Mutating a helical minibinder against a DUF2059 protein

The target was a DUF2059 domain-containing protein from Sphingomonadaceae, possibly just one domain of the full protein. Its binding site was mostly helical and rich in methionine, with some aromatic and charged side chains as well.

Target sequence: MRAAIAAIGLIALPPVAAEAQTPATTGTVLPPVDSARVAAAKPVIDQIWPLGTYARLMHATMDQAVNGMLAGMYDMTPAQLGVDAKANPAVAQQSLRQRAREQDPAFDERMRITMRVMTDGIADLMTQVEPEVRQAMAQAYARRFTVTQLDDLHRFFDTPTGRTYASESMMLMASPEMMKAMQAFVPKMIQAMPAIMAKVQDATKHLPPVKKKGASQ

Starting binder, 63 residues: SSSDSKIFYAKFLKILTKTVSRISGGFLSPKPTYELLKTVFKKILKDDYGDDFDEEEFDKIFS

A model of the two together, with the target as the first chain:
Amino acid sequence: MRAAIAAIGLIALPPVAAEAQTPATTGTVLPPVDSARVAAAKPVIDQIWPLGTYARLMHATMDQAVNGMLAGMYDMTPAQLGVDAKANPAVAQQSLRQRAREQDPAFDERMRITMRVMTDGIADLMTQVEPEVRQAMAQAYARRFTVTQLDDLHRFFDTPTGRTYASESMMLMASPEMMKAMQAFVPKMIQAMPAIMAKVQDATKHLPPVKKKGASQ
Amino acid sequence: SSSDSKIFYAKFLKILTKTVSRISGGFLSPKPTYELLKTVFKKILKDDYGDDFDEEEFDKIFS
């Protein structure tokens, strides 16, 4: 149970948190993994990361993000987007979407089509590398888990509960409960940043100065 | 104006960049991905606008 729970937690993380768990590979040849473990891992990867997973995540995530962007455009001014408006009062009072529509009567439709075509195109590119990513996941699991553990995972994910967990696990980190908890973190991080940066300065003040000081100051 | 449209596209490219980085588990770094998308989009706009294309304005909006 503990190993299965830890493996389930790892499986829930790879699409979003793989950045923290991806090995830092710099062209180093890793030792070969046991072929029996790789063979046992492949059915598990088929359950947790079937082909087409990147496209599904891409479309779901982009649909949410694009809808948020479009909804916000009614209230945004050029200053809120970081672009200075000219001193024309009529331009300063219009939303960016209203101004775009004045120059392009098809702006909404053109934007929607452009975003769909670009999202689909990038999802297709990610799908092309998905077999290689899935093979790397199988090898990573084979380094971490024994054949017996991989068989246990496969049996679990082949149950109705296991299938539901595999399909829903990627959404757990985006749940309203998790989002609320993470919202509480942001003010704490902002409040703590001056002290953290002072510790960085103290820890690095013995080092030679950075050339072209604009970026680090 | 066409500048206003570019602001929407710049925001979309940043959203797209962050999404690709996140779902790739950070394998695709946001900054190089954005620079690639910006370069492609710049070429598209140059081809569409010809001599009317304002490269300085584009670089400011898509910074």

At the start, the binder's first helix lay along the site, from a salt bridge between its D4 and target R99 to a contact between its I23 and target M58 and M126. Each variant made one mutation in the parent sequence, meaning the best binder up to that point. All structures and outcomes here came from computation, and none was measured in an experiment.

Variant 1. F8I replaced a phenylalanine in the binder's first helix that touched target L96, R97, A100, F107 and M111. The mutation was predicted to be helpful, and it was carried forward. Isoleucine kept L96 and F107, gave up the other three and reached Y74. A compact, branched side chain may have fitted between these residues more comfortably than a rigid ring, even with fewer partners.

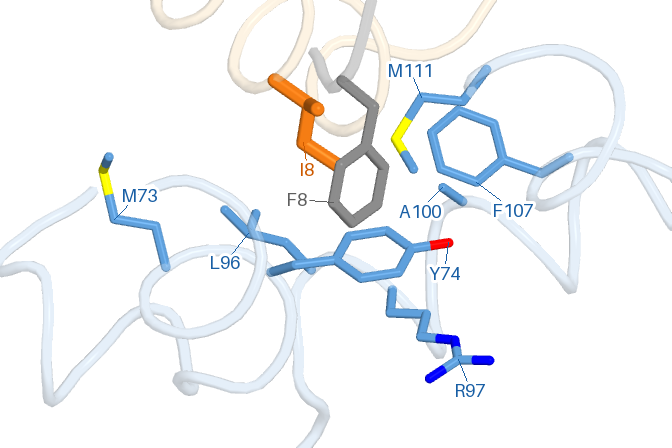
F8I near target Y74, L96, F107 and M111, with the old side chain in gray, the new one in orange and target residues in blue. Each close-up shows one of several predicted models, with close polar atoms joined by dashes; only those that persist from model to model count as bonds in the text.

Variant 2. I23N altered the far end of the same helix, where isoleucine rested against target Y54, L57, M58 and M126. This variant scored below the parent sequence and was dropped. No reliable bound arrangement emerged, so its contacts could not be read. Asparagine is similar in size but polar, and this oily patch probably offered little in return for stripping the water from its amide.

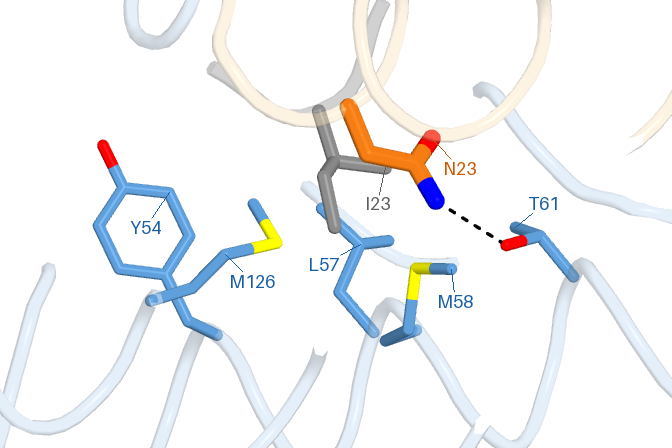
I23N with target Y54, L57, M58 and M126.

Variant 3. F41L changed a phenylalanine in the binder's second helix that had no consistent contact with the target. It was predicted to boost binding greatly and joined F8I in the parent sequence. Leucine touched target M118, and other binder residues engaged too: L37 met target I122, D48 met target R110, and Y49 formed a hydrogen bond to target D104. Binder L16, meanwhile, lost target M58 and I122. The smaller side chain plausibly let the second helix settle against the site, which would explain gains so far from the mutation.

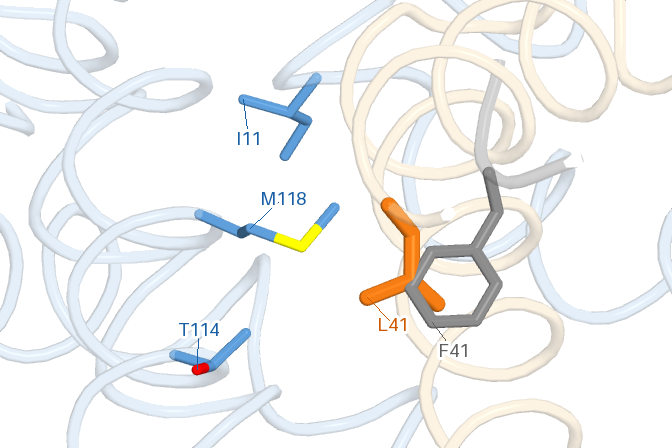
F41L with target I11, T114 and M118.

Variant 4. I15Q put glutamine midway along the first helix, in place of an isoleucine touching target M62, A65 and M69. The result was expected to be a weaker binder and was not kept. Glutamine still reached M62 and A65 but lost M69. Its polar tip was probably a poor substitute for hydrocarbon beside the methionines.

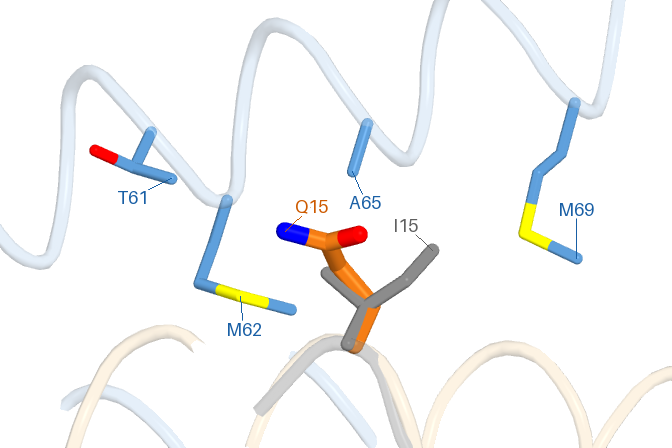
I15Q with target M62, A65 and M69.

Variant 5. T19M lengthened a residue one turn further on, where threonine sat against target M58, T61 and M62. It scored far below the parent sequence, which stayed as it was. Methionine traded M58 for A65, and the neighboring contacts shifted. Binder K11, F12 and I15 lost target M69, M118 and M62 respectively, while binder F12 gained target L70 and binder L16 and V20 gained target I122. The longer side chain seems to have nudged the helix out of place, despite its chemical resemblance to the site.

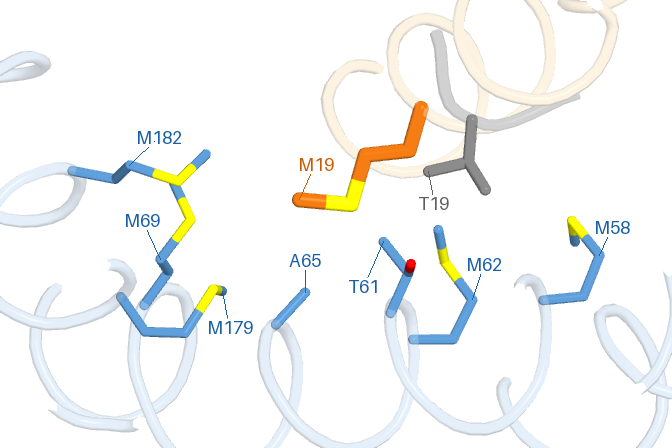
T19M with target M58, T61, M62 and A65.

Variant 6. L16I swapped a first-helix leucine, in contact with target M62 and M118, for its isomer. The swap was expected to reduce affinity and was discarded. Isoleucine kept M62 and gained M58 and I122, but it lost M118, and binder Y49 no longer nestled against target D104. Since size and hydrophobicity hardly changed, shape was the likely cause: isoleucine branches closer to the backbone and fills space differently.

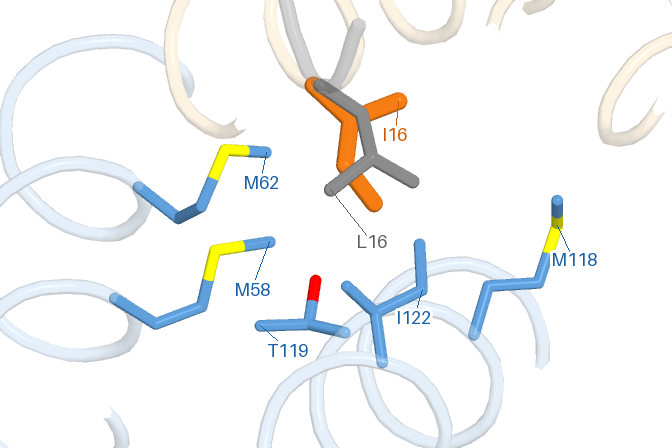
L16I with target M58, M62, M118 and I122.

Variant 7. L37I made the same exchange in the second helix, where leucine leaned on target I122. It was predicted to be harmful, so leucine stayed. The new residue still touched I122, and binder L16 now reached that target residue too. These contacts did not explain the decline, though isoleucine's lower preference for helices may have contributed.

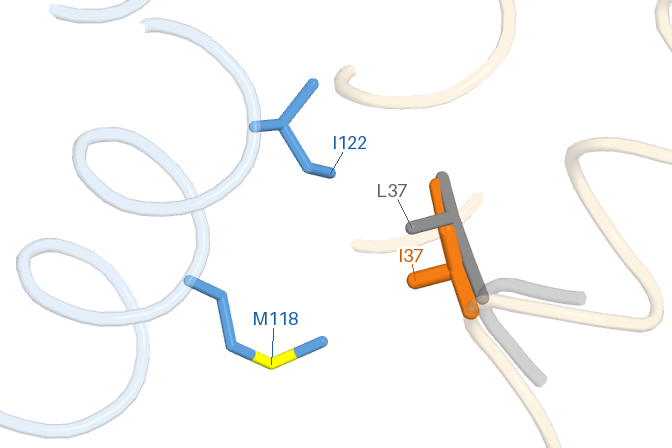
L37I with target M118 and I122.

Variant 8. L41K placed lysine where the recently introduced leucine touched target M118. This was predicted to diminish binding severely, and it was not adopted. The complex could not be modelled with confidence. A likely reason is that a positive charge had to sit against a methionine, in a spot that offered little water or compensating charge.

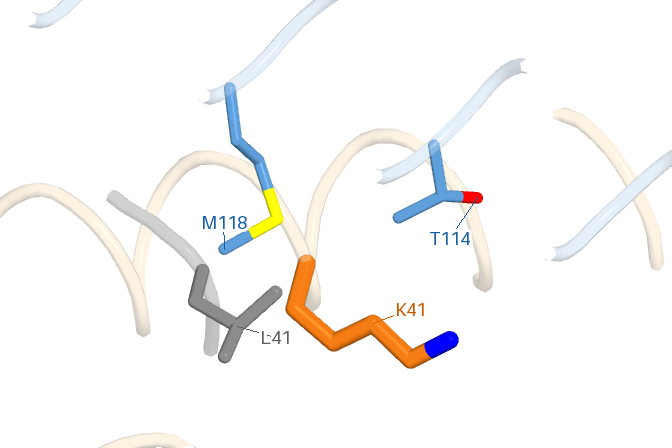
L41K with target T114 and M118.

Variant 9. V40E introduced an acid at the adjacent binder position, where valine only grazed target M118. The variant was expected to be a much weaker binder and was set aside. Glutamate found no lasting partner on the target. Binder L37, L41 and D48 also lost their contacts with target I122, M118 and R110, although binder L16 picked up I122. The charge apparently loosened the second helix from the site, so even a residue with little direct contact could matter.

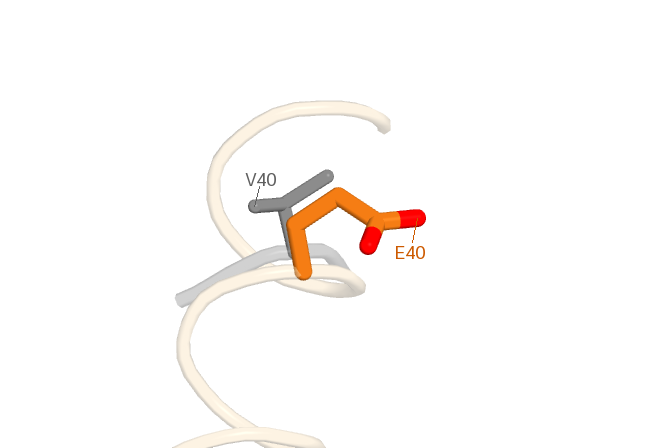
V40E, with the old binder laid onto the new pose and no target residue close enough to be drawn.

Variant 10. I44T put a smaller, more polar residue in place of a second-helix isoleucine that lay against target M118. Affinity was expected to be sharply reduced, and the parent sequence was retained. Threonine made no persistent contact with the target. Both residues branch near the backbone, so the loss probably came from shorter reach and the hydroxyl group, leaving M118 less well covered.

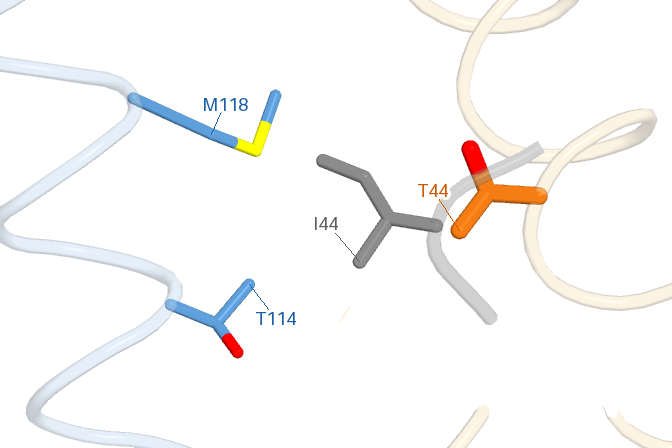
I44T with target T114 and M118.

Variant 11. F12I removed a first-helix ring surrounded by target M62, V66, M115 and M118. It was predicted to be very harmful and was rejected. Isoleucine kept only M115 of those partners and touched M69 and M111 instead. Binder I15 lost target M62 and M69, while binder I7 gained target L96 and binder L16 and V20 gained target I122. Aromatic rings pair well with methionine sulfur, and this pocket probably needed the ring's breadth to hold the helix in position. The substitution that had helped at binder position 8 did not transfer.

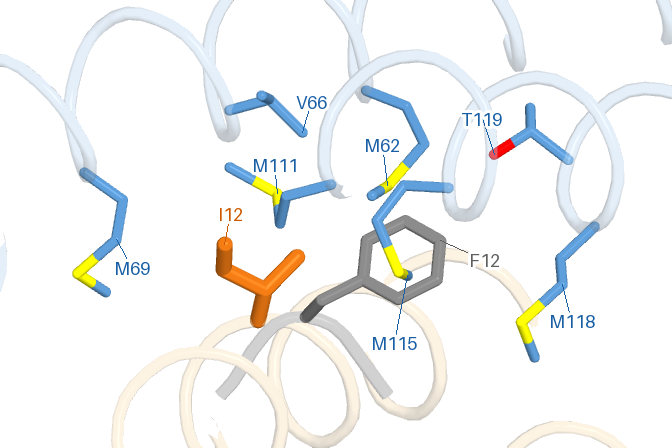
F12I with target M62, V66, M69, M111, M115 and M118.

Variant 12. Y9R exchanged a first-helix tyrosine, which touched target F107, M111 and T114, for arginine. The variant scored well below the parent sequence, a large drop, and was abandoned. Its placement on the target was too uncertain to assign contacts. Presumably the flexible, charged side chain could not replace a ring on this largely nonpolar surface, and nearby target R110 may have repelled it.

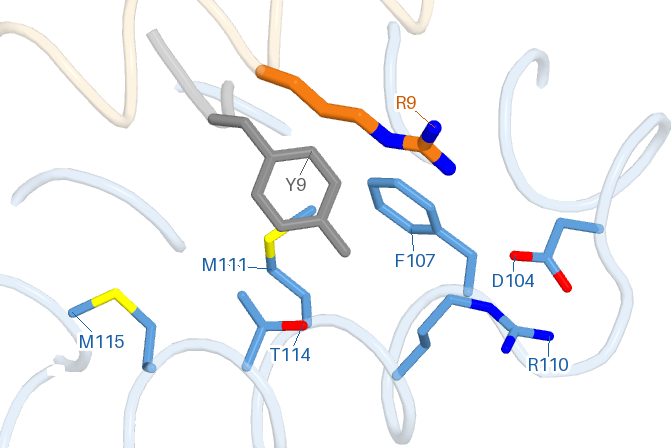
Y9R with target F107, R110, M111 and T114.

Variant 13. S5I enlarged a serine near the start of the first helix, whose only partner was target F107. This mutation was expected to enhance affinity, and it entered the parent sequence alongside F8I and F41L. Isoleucine held on to F107 and extended to A100 and Q103. It likely covered surface that the small, polar serine had left exposed.

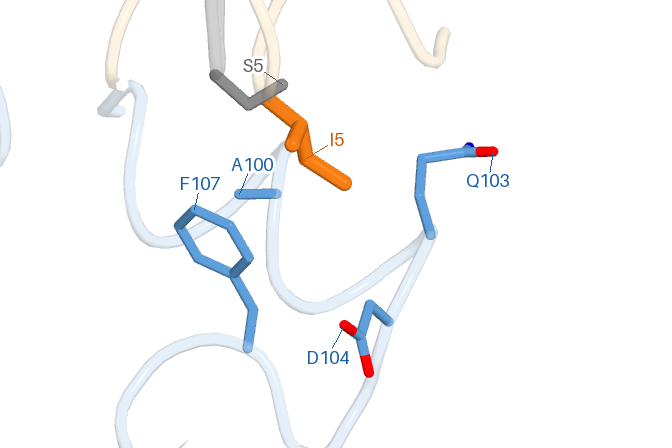
S5I with target A100, Q103 and F107.

Variant 14. R22F replaced an arginine late in the first helix that merely brushed target T61. The change was predicted to be harmless, but with no clear gain it was not carried forward. Phenylalanine touched target M173, outside the main site. This position seemed peripheral enough to accept either a charge or a ring.

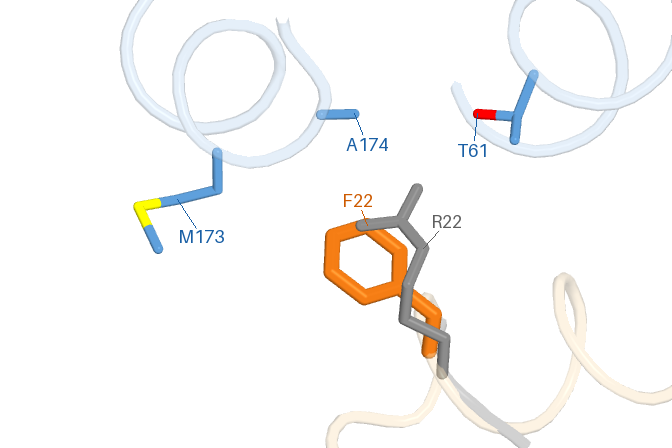
R22F with target T61, M173 and A174.

Variant 15. Y9W offered a larger ring in place of the binder tyrosine lying against target F107, M111 and T114. It was predicted to diminish binding, so tyrosine remained. Tryptophan kept all three partners and added M115, and binder I44 gained target T114. The extra contacts gave no obvious reason for the setback. Taken with the larger penalty for arginine, it suggested that the position preferred a ring but had limited room.

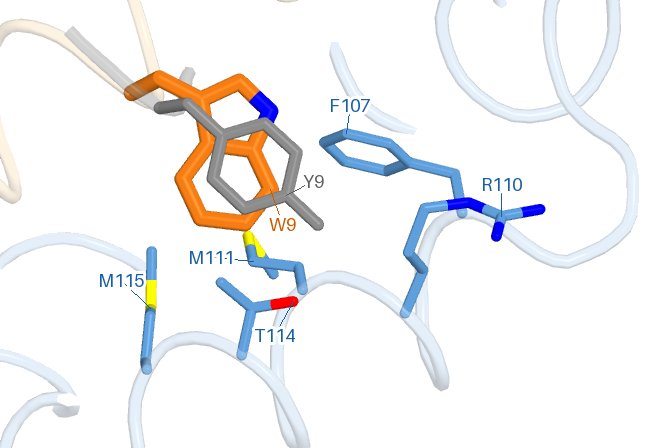
Y9W with target F107, M111, T114 and M115.

Variant 16. S24T added a methyl group at the end of the first helix, where serine made glancing contact with target V16, A17 and M126. It scored about level with the parent sequence, which was left unchanged. Threonine retained only a faint touch on M126. Such marginal contacts probably contributed little with either residue.

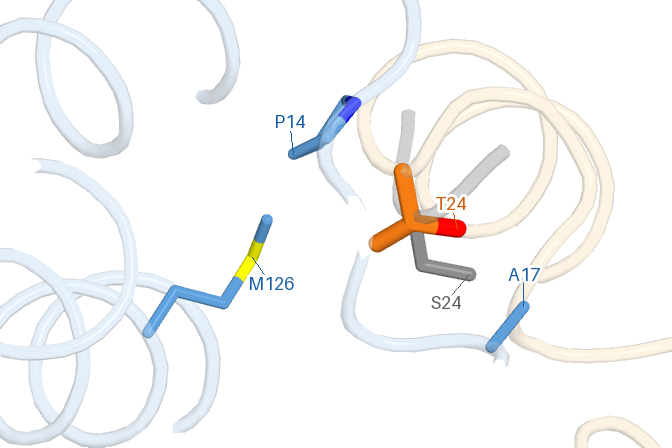
S24T with target P14, A17 and M126.

Variant 17. L41E tried a negative charge in place of the second-helix leucine beside target M118. The variant was expected to be a far weaker binder and was not kept. As with lysine, no trustworthy complex was obtained. Because both signs of charge fared badly and leucine also beat phenylalanine, the position appeared to need a nonpolar side chain of moderate size.

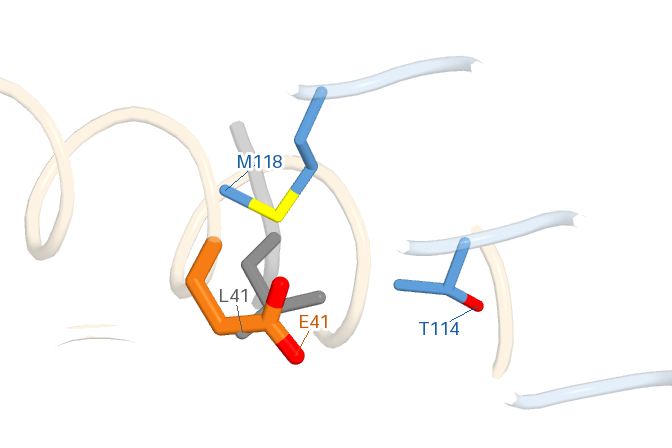
L41E with target T114 and M118.

The best design overall was variant 13, carrying S5I, F8I and F41L. It scored far above the starting binder, and its interface was predicted with confidence.

Final binder: SSSDIKIIYAKFLKILTKTVSRISGGFLSPKPTYELLKTVLKKILKDDYGDDFDEEEFDKIFS

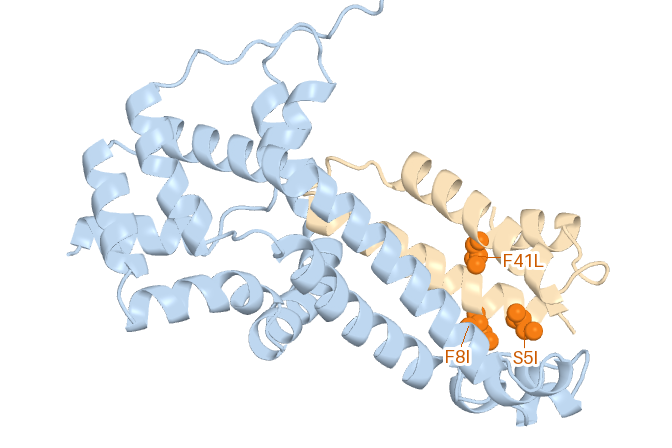
The final complex, with the target in pale blue, the binder in pale orange and the side chains that differ from the start as orange spheres.

For this target, the predictions favored a closely fitted hydrophobic face built from two helices. On the binder's first helix, that meant isoleucine at 5 and 8 around target F107, tyrosine at 9, and phenylalanine at 12 among the methionines. Further along, they favored I15, L16, a short threonine at 19 and I23. On the second helix, they preferred L37 against target I122 and L41 and I44 against target M118, with nonpolar V40 alongside. The polar links from binder D4 to target R99 and from binder Y49 to target D104 appeared in the final model but were never tested by mutation. Binder positions 22 and 24 tolerated the changes tried.

The predictions argued against charges at binder positions 9, 40 and 41, and against polar replacements at 15, 23 and 44. They also disfavored extra bulk at 9, 19 and 41, losing the ring at 12, and isoleucine in place of leucine at 16 or 37. Side-chain shape was a better guide to predicted binding than added hydrophobicity or added contacts alone.